# Fitting a minibinder to chorismate lyase

The surface of chorismate lyase covered by this binder was a patchwork of loops, strands and a piece of helix, with greasy side chains lying among charged groups and exposed backbone. The binder, 63 residues long, laid two helices across it.

Target sequence: MTPKRQTNWQLYTNDNNVLSSSMISWVQEDESLIKRLSKKYGSITLEVLSEKICMHSDKEISKLQLEGNLRKIFLSADRKVVFAESFFSEYVIKKFTKFSALGSEALGKYLFSLKEIAKIRTFISKYEYENKVYTGRKCIYSISGELFSVIEVFLFNE

Starting binder: MTAEQLAQLTVETYEILREAGNSPAELEEALRHREARAREELGDKFPEWKRLVDAGVAAERAK

Modelled complex:
């Protein structure tokens, strides 16, 4: 049972005001999400739902269907608080081999270690989970000109 | 990946980085690194990649 995207990705801009100020703050978060969640909820547990090499189309990056590592996780406190999905194409993996299998390691922890990461675009969408609607963000990151995406669905509204 | 697929990916990445405000120098460096990878990965198919990338980049710069 994973969150399901209900709307197309919309480019996030400062003029996109359908979100509460609290949710805007989460969508704009540029530092460790796990640290921020820990301050809000206490201890955070990471559950890997799947991590596998498969064919996938990451449409905000490329029209091509590419082989790569598709990874899905939950971050949980007393309940699930974030669903995350990332895709690293084989083209990216050949340069950054750690992306081929992250296992139980938090993606944000590894990304901070690289120091050259830049967030270049943010999209938002609506997700449904357990009959409630939540905000998802999709961030496009660049490391040395190589692109990948990370989706985070905030399973809270405040 | 075929030369055509790699070239398409290269042009798509160039477009995204340019739209995100990367400088001409940053874009040129990204293209140089991708060219080096293409030479290594494609062997005798490299000229096809180069032709497609040059055309795609020229088209994007003309916009």
């Amino acid at each position: 049972m994973t969150p399901k995207r209900q709307t197309n990705w919309q480019l996030y801009t400062n003029d996109n005001n359908v979100l509460s100020s609290s949710m805007i703050s989460w969508v704009q978060e540029d530092e460790s999400l796990i640290k921020r969640l820990s301050k809000k909820y206490g201890s955070i547990t990471l559950e890997v739902l799947s991590e596998k090499i498969c064919m996938h189309s990451d449409k905000e990056i490329s029209k091509l269907q590419l082989e790569g590592n598709l990874r899905k996780i939950f971050l949980s406190a007393d309940r699930k608080v974030v669903f995350a999905e990332s895709f690293f194409s084989e083209y990216v993996i050949k340069k950054f081999t750690k992306f081929s299998a992250l296992g139980s390691e938090a993606l944000g922890k590894y990304l901070f270690s690289l120091k050259e990461i830049a967030k270049i675009r943010t999209f938002i969408s609506k997700y449904e989970y357990e009959n409630k609607v939540y905000t998802g963000r999709k961030c496009i990151y660049s490391i040395s000109g190589e692109l990948f995406s990370v989706i985070e669905v905030f399973l809270f509204n405040e | 990946m075929t030369a055509e697929q790699l070239a398409q990916l290269t042009v798509e990445t160039y477009e995204i980085l340019r739209e995100a405000g990367n400088s001409p120098a940053e874009l040129e460096e990204a293209l140089r690194h991708r060219e080096a990878r293409a030479r290594e990965e494609l062997g005798d198919k490299f000229p096809e990649w180069k032709r497609l990338v040059d055309a795609g980049v020229a088209a994007e710069r003309a916009k």

On the binder's first helix, Q5 and Q8 rested on target L64, L6 and L9 on target Y91, and T13 and I16 on target L147. Binder E19 paired with target R121, while R34 and R37 reached from the second helix to target E146.

Every structure and binding verdict here came from computation, not measurement. Each variant was built on and compared with the best design so far, called the reference.

## Q5->V + E12->I

Predicted binding by the Q5->V + E12->I variant trailed far behind that of the reference. On the first helix, Q5 had touched target L64, and E12 had hydrogen-bonded to target S62 and the K63 backbone. Isoleucine's side chain cannot make those bonds, a plausible cost, though the variant had no reliable pose to inspect.

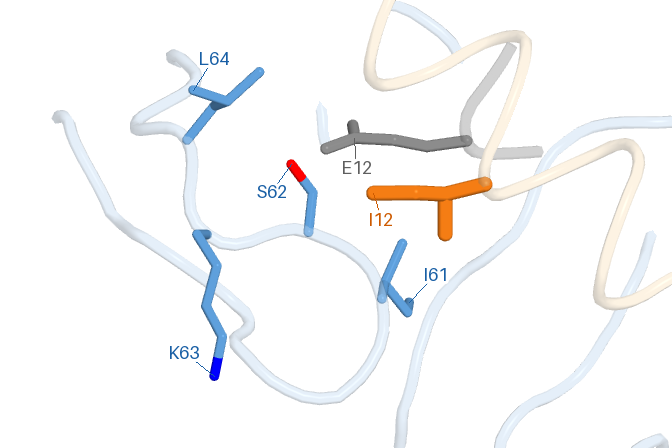
E12->I beside target S62, K63 and L64, with the old side chain gray, the new one orange and target residues blue. Throughout, dashed lines are the polar contacts of just the one model drawn; the text goes by what most predictions agree on, which may be fewer bonds.

## L9->W + R34->V

Honestly, the L9->W + R34->V mutant looked like a big step backward in the prediction. Binder L9 had nestled against target L66 and Y91, while R34 had engaged target Y91, G145 and E146. No convincing complex emerged. Tryptophan may have been too bulky, or valine too short and nonpolar.

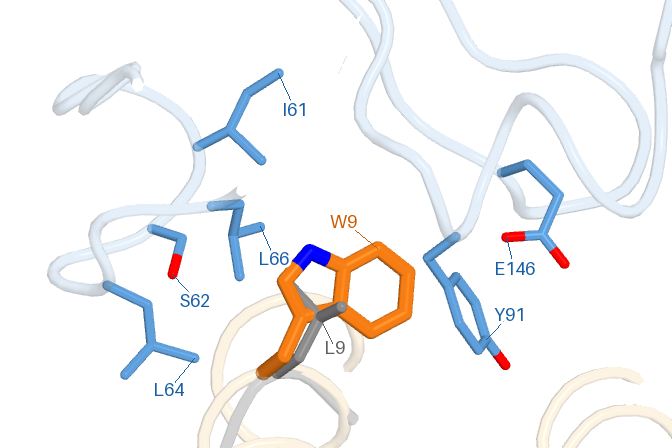
L9->W overlaid on the earlier pose, near target L64, L66 and Y91.

## L17->Y + E28->K

All told, the L17->Y + E28->K variant was predicted to bind more strongly. On the first helix, L17 had only grazed the surface, whereas tyrosine leaned on target I120 and hydrogen-bonded to S142. Binder H33 also met target S144, while L6, L9 and R34 lost their packing against target Y91.

Position 28, on the second helix, made no lasting contact before or after. Tyrosine's reach and hydroxyl therefore seemed the likelier explanation, though neither mutation was tested alone. Both were carried into the new reference.

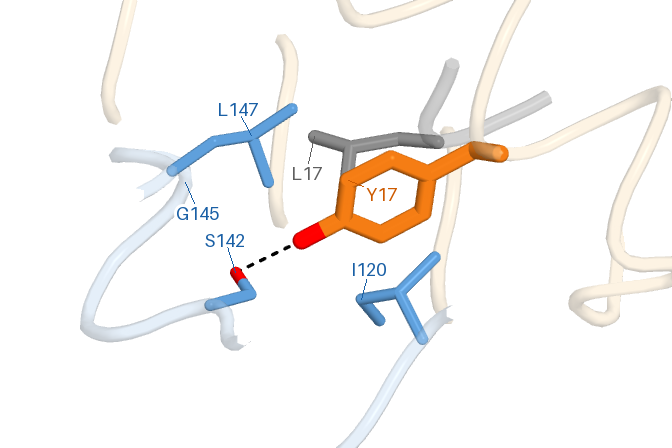
L17->Y among target I120, S142, G145 and L147.

## E19->Y + E41->F

Modelled with the target, the E19->Y + E41->F variant was seemingly a far weaker binder. E19 had formed a salt bridge with target R121, and E41, on the second helix, had just brushed target Y91. The variant could not be placed reliably. Losing the charge pair may have outweighed anything the rings offered.

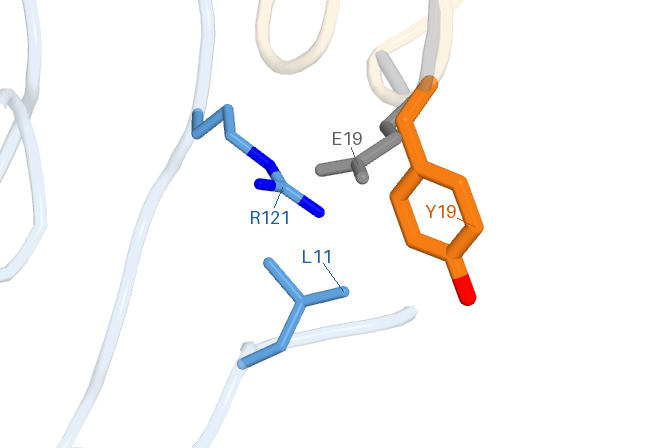
E19->Y overlaid on the earlier pose, near target L11 and R121.

## E12->T + T13->V

Computed binding by the E12->T + T13->V variant fell far short of the reference. These first-helix neighbours had contacted target S62, K63 and L147, and their replacements gave no dependable pose. Threonine may have lacked the reach for glutamate's hydrogen bonds, while valine kept the shape of T13 but removed its hydroxyl.

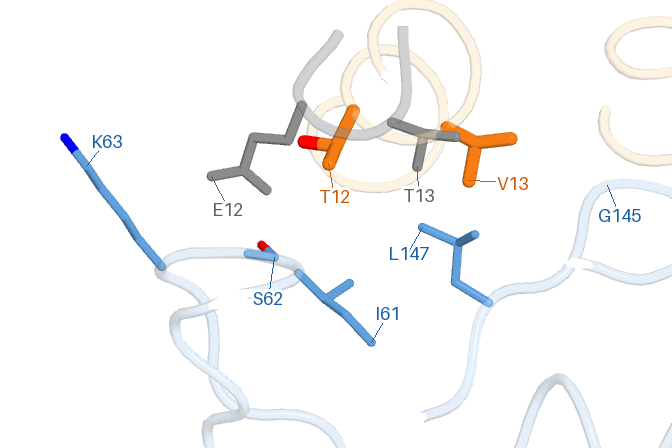
E12->T + T13->V beside target S62, K63 and L147.

## L9->Y + R34->Y

The L9->Y + R34->Y mutant looked like a wash in the prediction. Binder L9 only skimmed the target in the reference, whereas Y9 lay against target I61, S62, L64 and L66. Binder Y34 kept the hydrogen bond to the target's G145 backbone and traded the E146 salt bridge for a hydrogen bond.

Binder Y17 also gained contact with target G145, while H33 left target S144. The gains and losses may have cancelled, and the reference stayed.

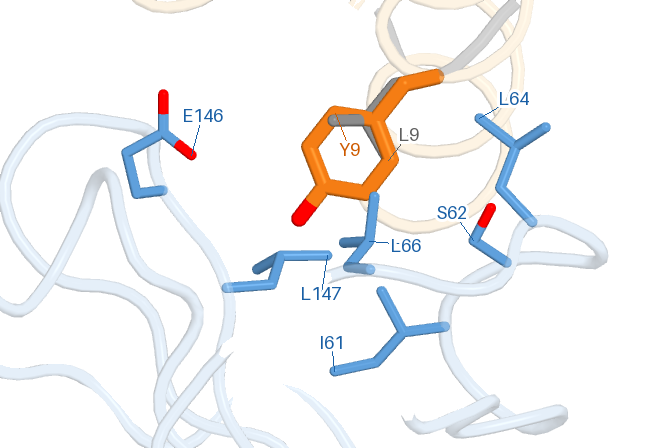
L9->Y among target I61, S62, L64 and L66.

## T13->Y + Y17->L

All told, the T13->Y + Y17->L variant was expected to bind far more weakly. Binder Y13 reached target I61 as well as L147, but restoring leucine at 17 gave up the packing against target I120 and the hydrogen bond to S142. That loss may have hurt, or the ring at 13 may have shifted the binder, whose H33 moved from target S144 to K95.

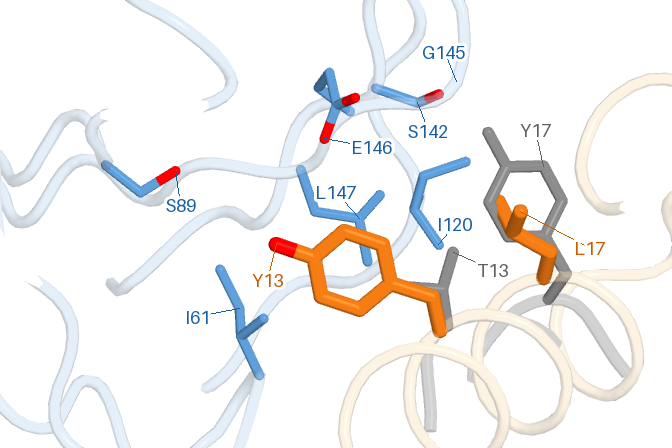
T13->Y + Y17->L near target I61, I120, S142 and L147.

## Q5->N + R34->K

In the modelled complex, the Q5->N + R34->K variant appeared to be a weaker binder. Binder N5 still touched target L64, and K34 retained the bonds to target G145 and E146. Nearby packing shifted, with binder M1 moving from target L66 to Y91, but the contacts did not clearly explain the decline.

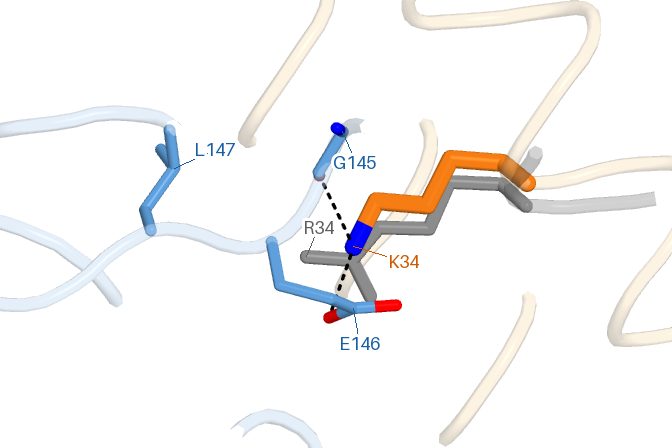
R34->K beside target G145, E146 and L147.

## L9->A + H33->R

Predicted binding by the L9->A + H33->R variant lagged far behind the reference. Binder L9 had sat lightly by target S62, L64 and L66, and H33, on the second helix, against target S144. With no trustworthy pose, the cause remained a guess: alanine may have left a gap, or arginine may have fitted the loop poorly.

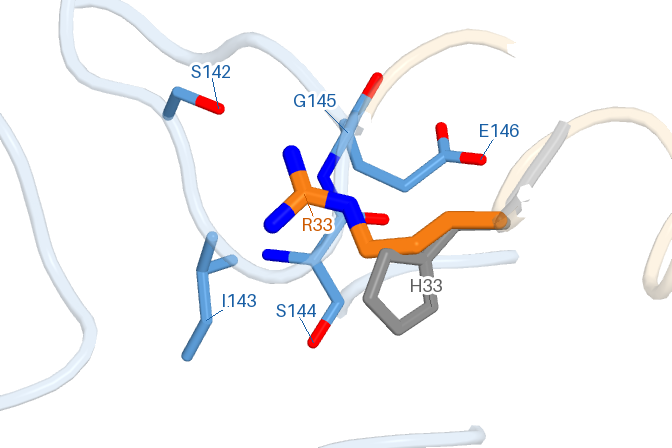
H33->R overlaid on the earlier pose, near target S144, G145 and E146.

## A20->P + E40->K

Frankly, the A20->P + E40->K mutant looked like a large setback for predicted binding. Binder A20 had tucked against target I120, a contact that proline lost. Proline lacks the backbone NH used in helical hydrogen bonds, so it may have distorted the first helix. Position 40 had no steady target contact either way, although its charge reversal could also have mattered.

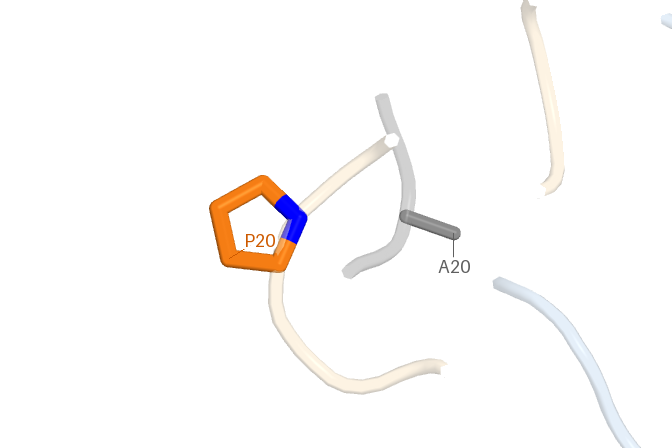
A20->P, with the old binder overlaid on the new pose and no target residue close enough to draw.

## I16->F + E19->W

Overall, the I16->F + E19->W variant was computed to bind far more weakly. Binder I16 had fitted among target I61, R121 and L147, with E19 pairing with that same arginine. No credible pose was found. The larger rings may have crowded this patch, and tryptophan could not replace the negative charge.

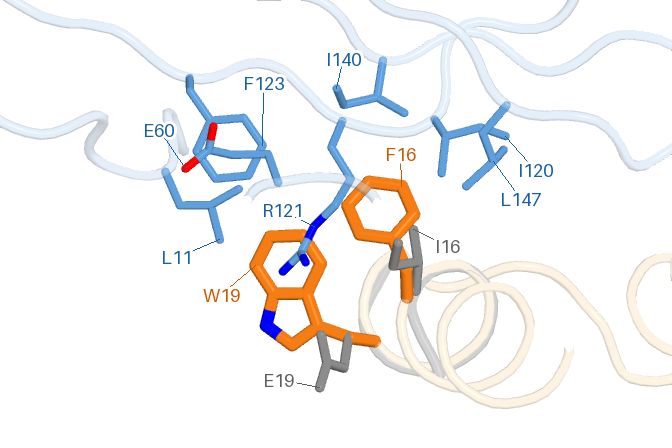
I16->F + E19->W overlaid on the earlier pose, near target I120, R121 and L147.

## R34->Q + R37->W

As modelled, the R34->Q + R37->W variant seemed a much weaker binder. Both second-helix arginines had formed salt bridges with target E146, and R37 had also lain against target Y91. The variant's placement was uncertain. Stripping E146 of both positive partners was one possible cause, and tryptophan's bulk another.

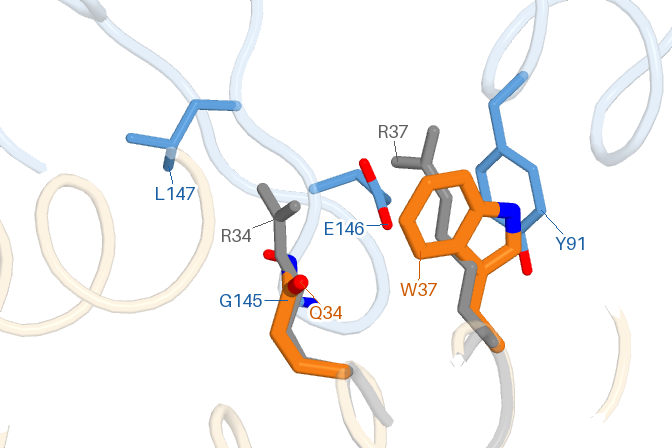
R34->Q + R37->W overlaid on the earlier pose, near target Y91, G145 and E146.

## E12->Q + Y17->Q

Expected binding by the E12->Q + Y17->Q variant was far below that of the reference. Binder E12 had held target S62 and K63, and Y17 had spanned target I120 and S142. The model settled on no clear arrangement. Glutamine can hydrogen-bond, so the charge at 12 or the ring at 17 may have mattered beyond polarity alone.

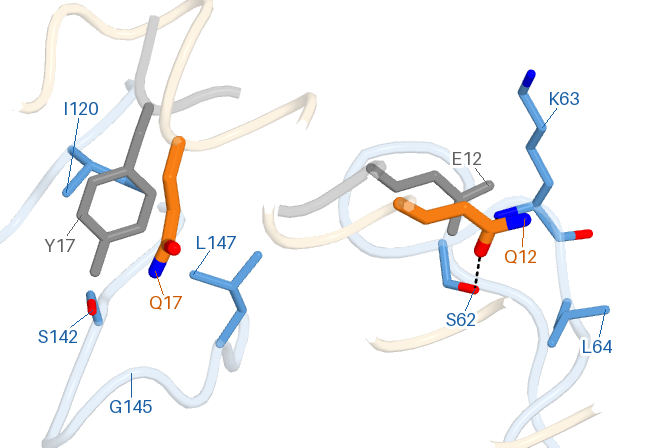
E12->Q + Y17->Q near target S62, K63, I120 and S142.

## I16->F + R37->N

Honestly, the I16->F + R37->N mutant looked like a long step backward in the model. Binder I16 had filled the space by target I61, R121 and L147, and R37 had linked target Y91 and E146. No firm pose survived. Phenylalanine may have been the wrong shape, while short, neutral asparagine could not supply a salt bridge.

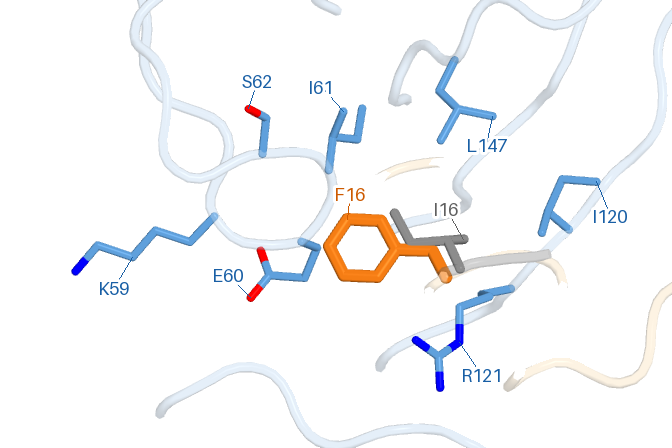
I16->F overlaid on the earlier pose, near target I61, R121 and L147.

## Q8->E + T13->I

All told, the Q8->E + T13->I variant was predicted to bind much more weakly. On the first helix, Q8 had rested on target L64 and T13 on target L147. The new contacts could not be resolved. A charge beside leucine may have been unfavorable, or position 13 may have had little room to spare.

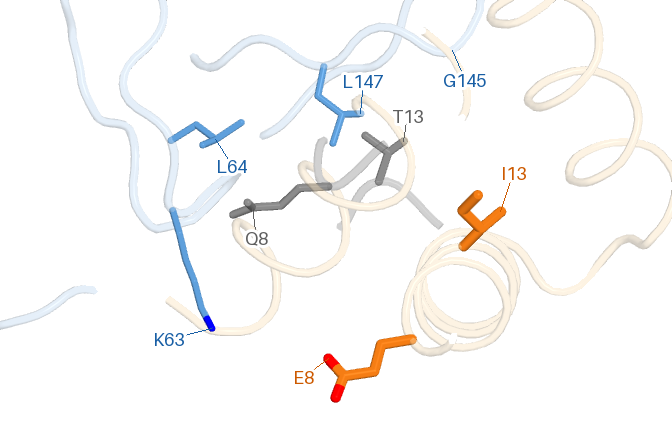
Q8->E + T13->I overlaid on the earlier pose, near target L64 and L147.

## H33->Y + E41->L

Modelled in complex, the H33->Y + E41->L variant was apparently a far weaker binder. Position 33 exchanged target S144 for K95, G145 and E146, hydrogen-bonding to the last. Binder L41 joined M1, L6 and L9 around target Y91, while M1 left target L66. These seemingly reasonable contacts did not account for the drop.

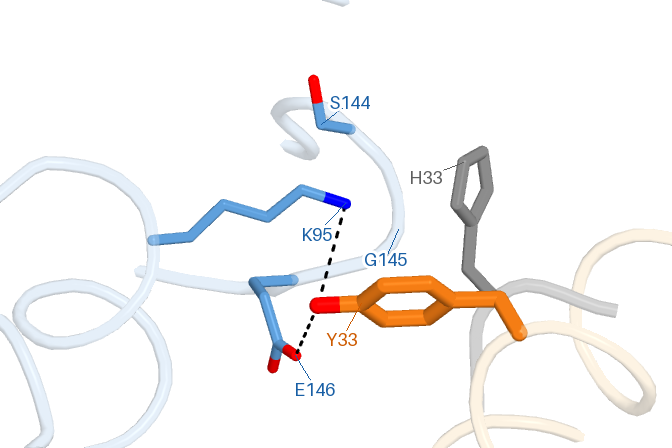
H33->Y among target K95, S144, G145 and E146.

## A30->M + R34->Q

Predicted binding by the A30->M + R34->Q variant surpassed that of the reference. On the second helix, A30 had scarcely reached target G145, whereas methionine settled against it. Binder Q34 kept the hydrogen bond to that glycine's backbone but gave up the salt bridge to target E146. Binder M1, L6 and L9 gained packing against target Y91, and Y17 eased off target I120.

Glycine leaves its backbone exposed, which may suit a long, flexible methionine. R34->Q had fared badly alongside R37->W, but here R37 remained to pair with target E146. Neither mutation was isolated, and both were kept.

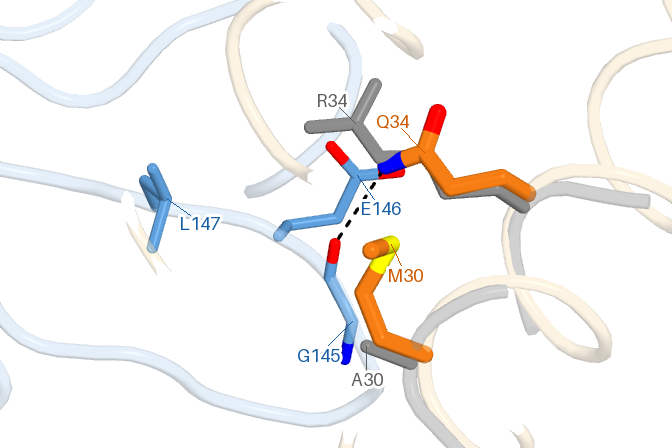
A30->M + R34->Q beside target G145, E146 and L147.

## L17->Y + E28->K + A30->M + R34->Q

The best design carried these four mutations. It had a confidently modelled interface and was predicted to bind far better than the starting binder.

Final binder: MTAEQLAQLTVETYEIYREAGNSPAELKEMLRHQEARAREELGDKFPEWKRLVDAGVAAERAK

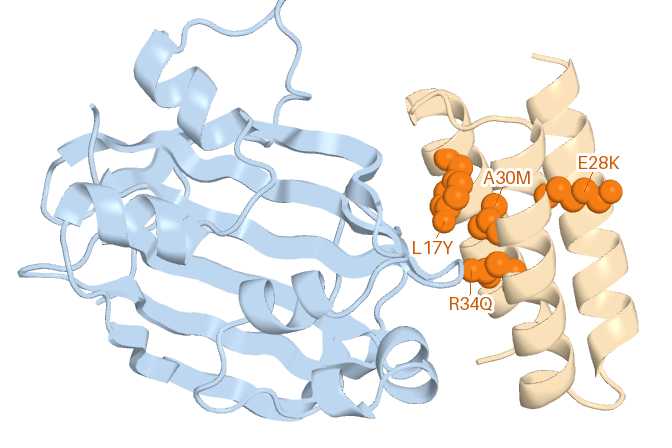
The whole final complex, with the target pale blue, the binder pale orange and the side chains that differ from the start as orange spheres.

## What this target wanted

Because mutations came in pairs, preferences at single positions were inferences. On the binder's first helix, the predictions favored glutamate at 12 for target S62 and the K63 backbone, and glutamate at 19 for target R121. They favored compact side chains over the greasy patches: T13 and I16 against target L147, and A20 against target I120. Tyrosine at 17 supplied a hydrogen bond to target S142. Near the binder's start, M1, L6 and L9 covered target Y91, and Q5 and Q8 covered target L64.

On the second helix, the predictions favored methionine at 30 and histidine at 33 against the target loop around G145. Position 34 accepted glutamine, arginine or tyrosine as a hydrogen-bond donor to that backbone, although a lysine variant kept the bond and still fared worse. Arginine at 37 paired with target E146, and glutamate at 41 ended up paired with target K94.

The predictions argued against removing the charges at 12, 19, 37 or 41, enlarging 13 or 16, and putting proline at 20. They also gave no automatic reward for extra contact: most variants that added aromatic rings fared far worse, even when the new ring touched more of the target.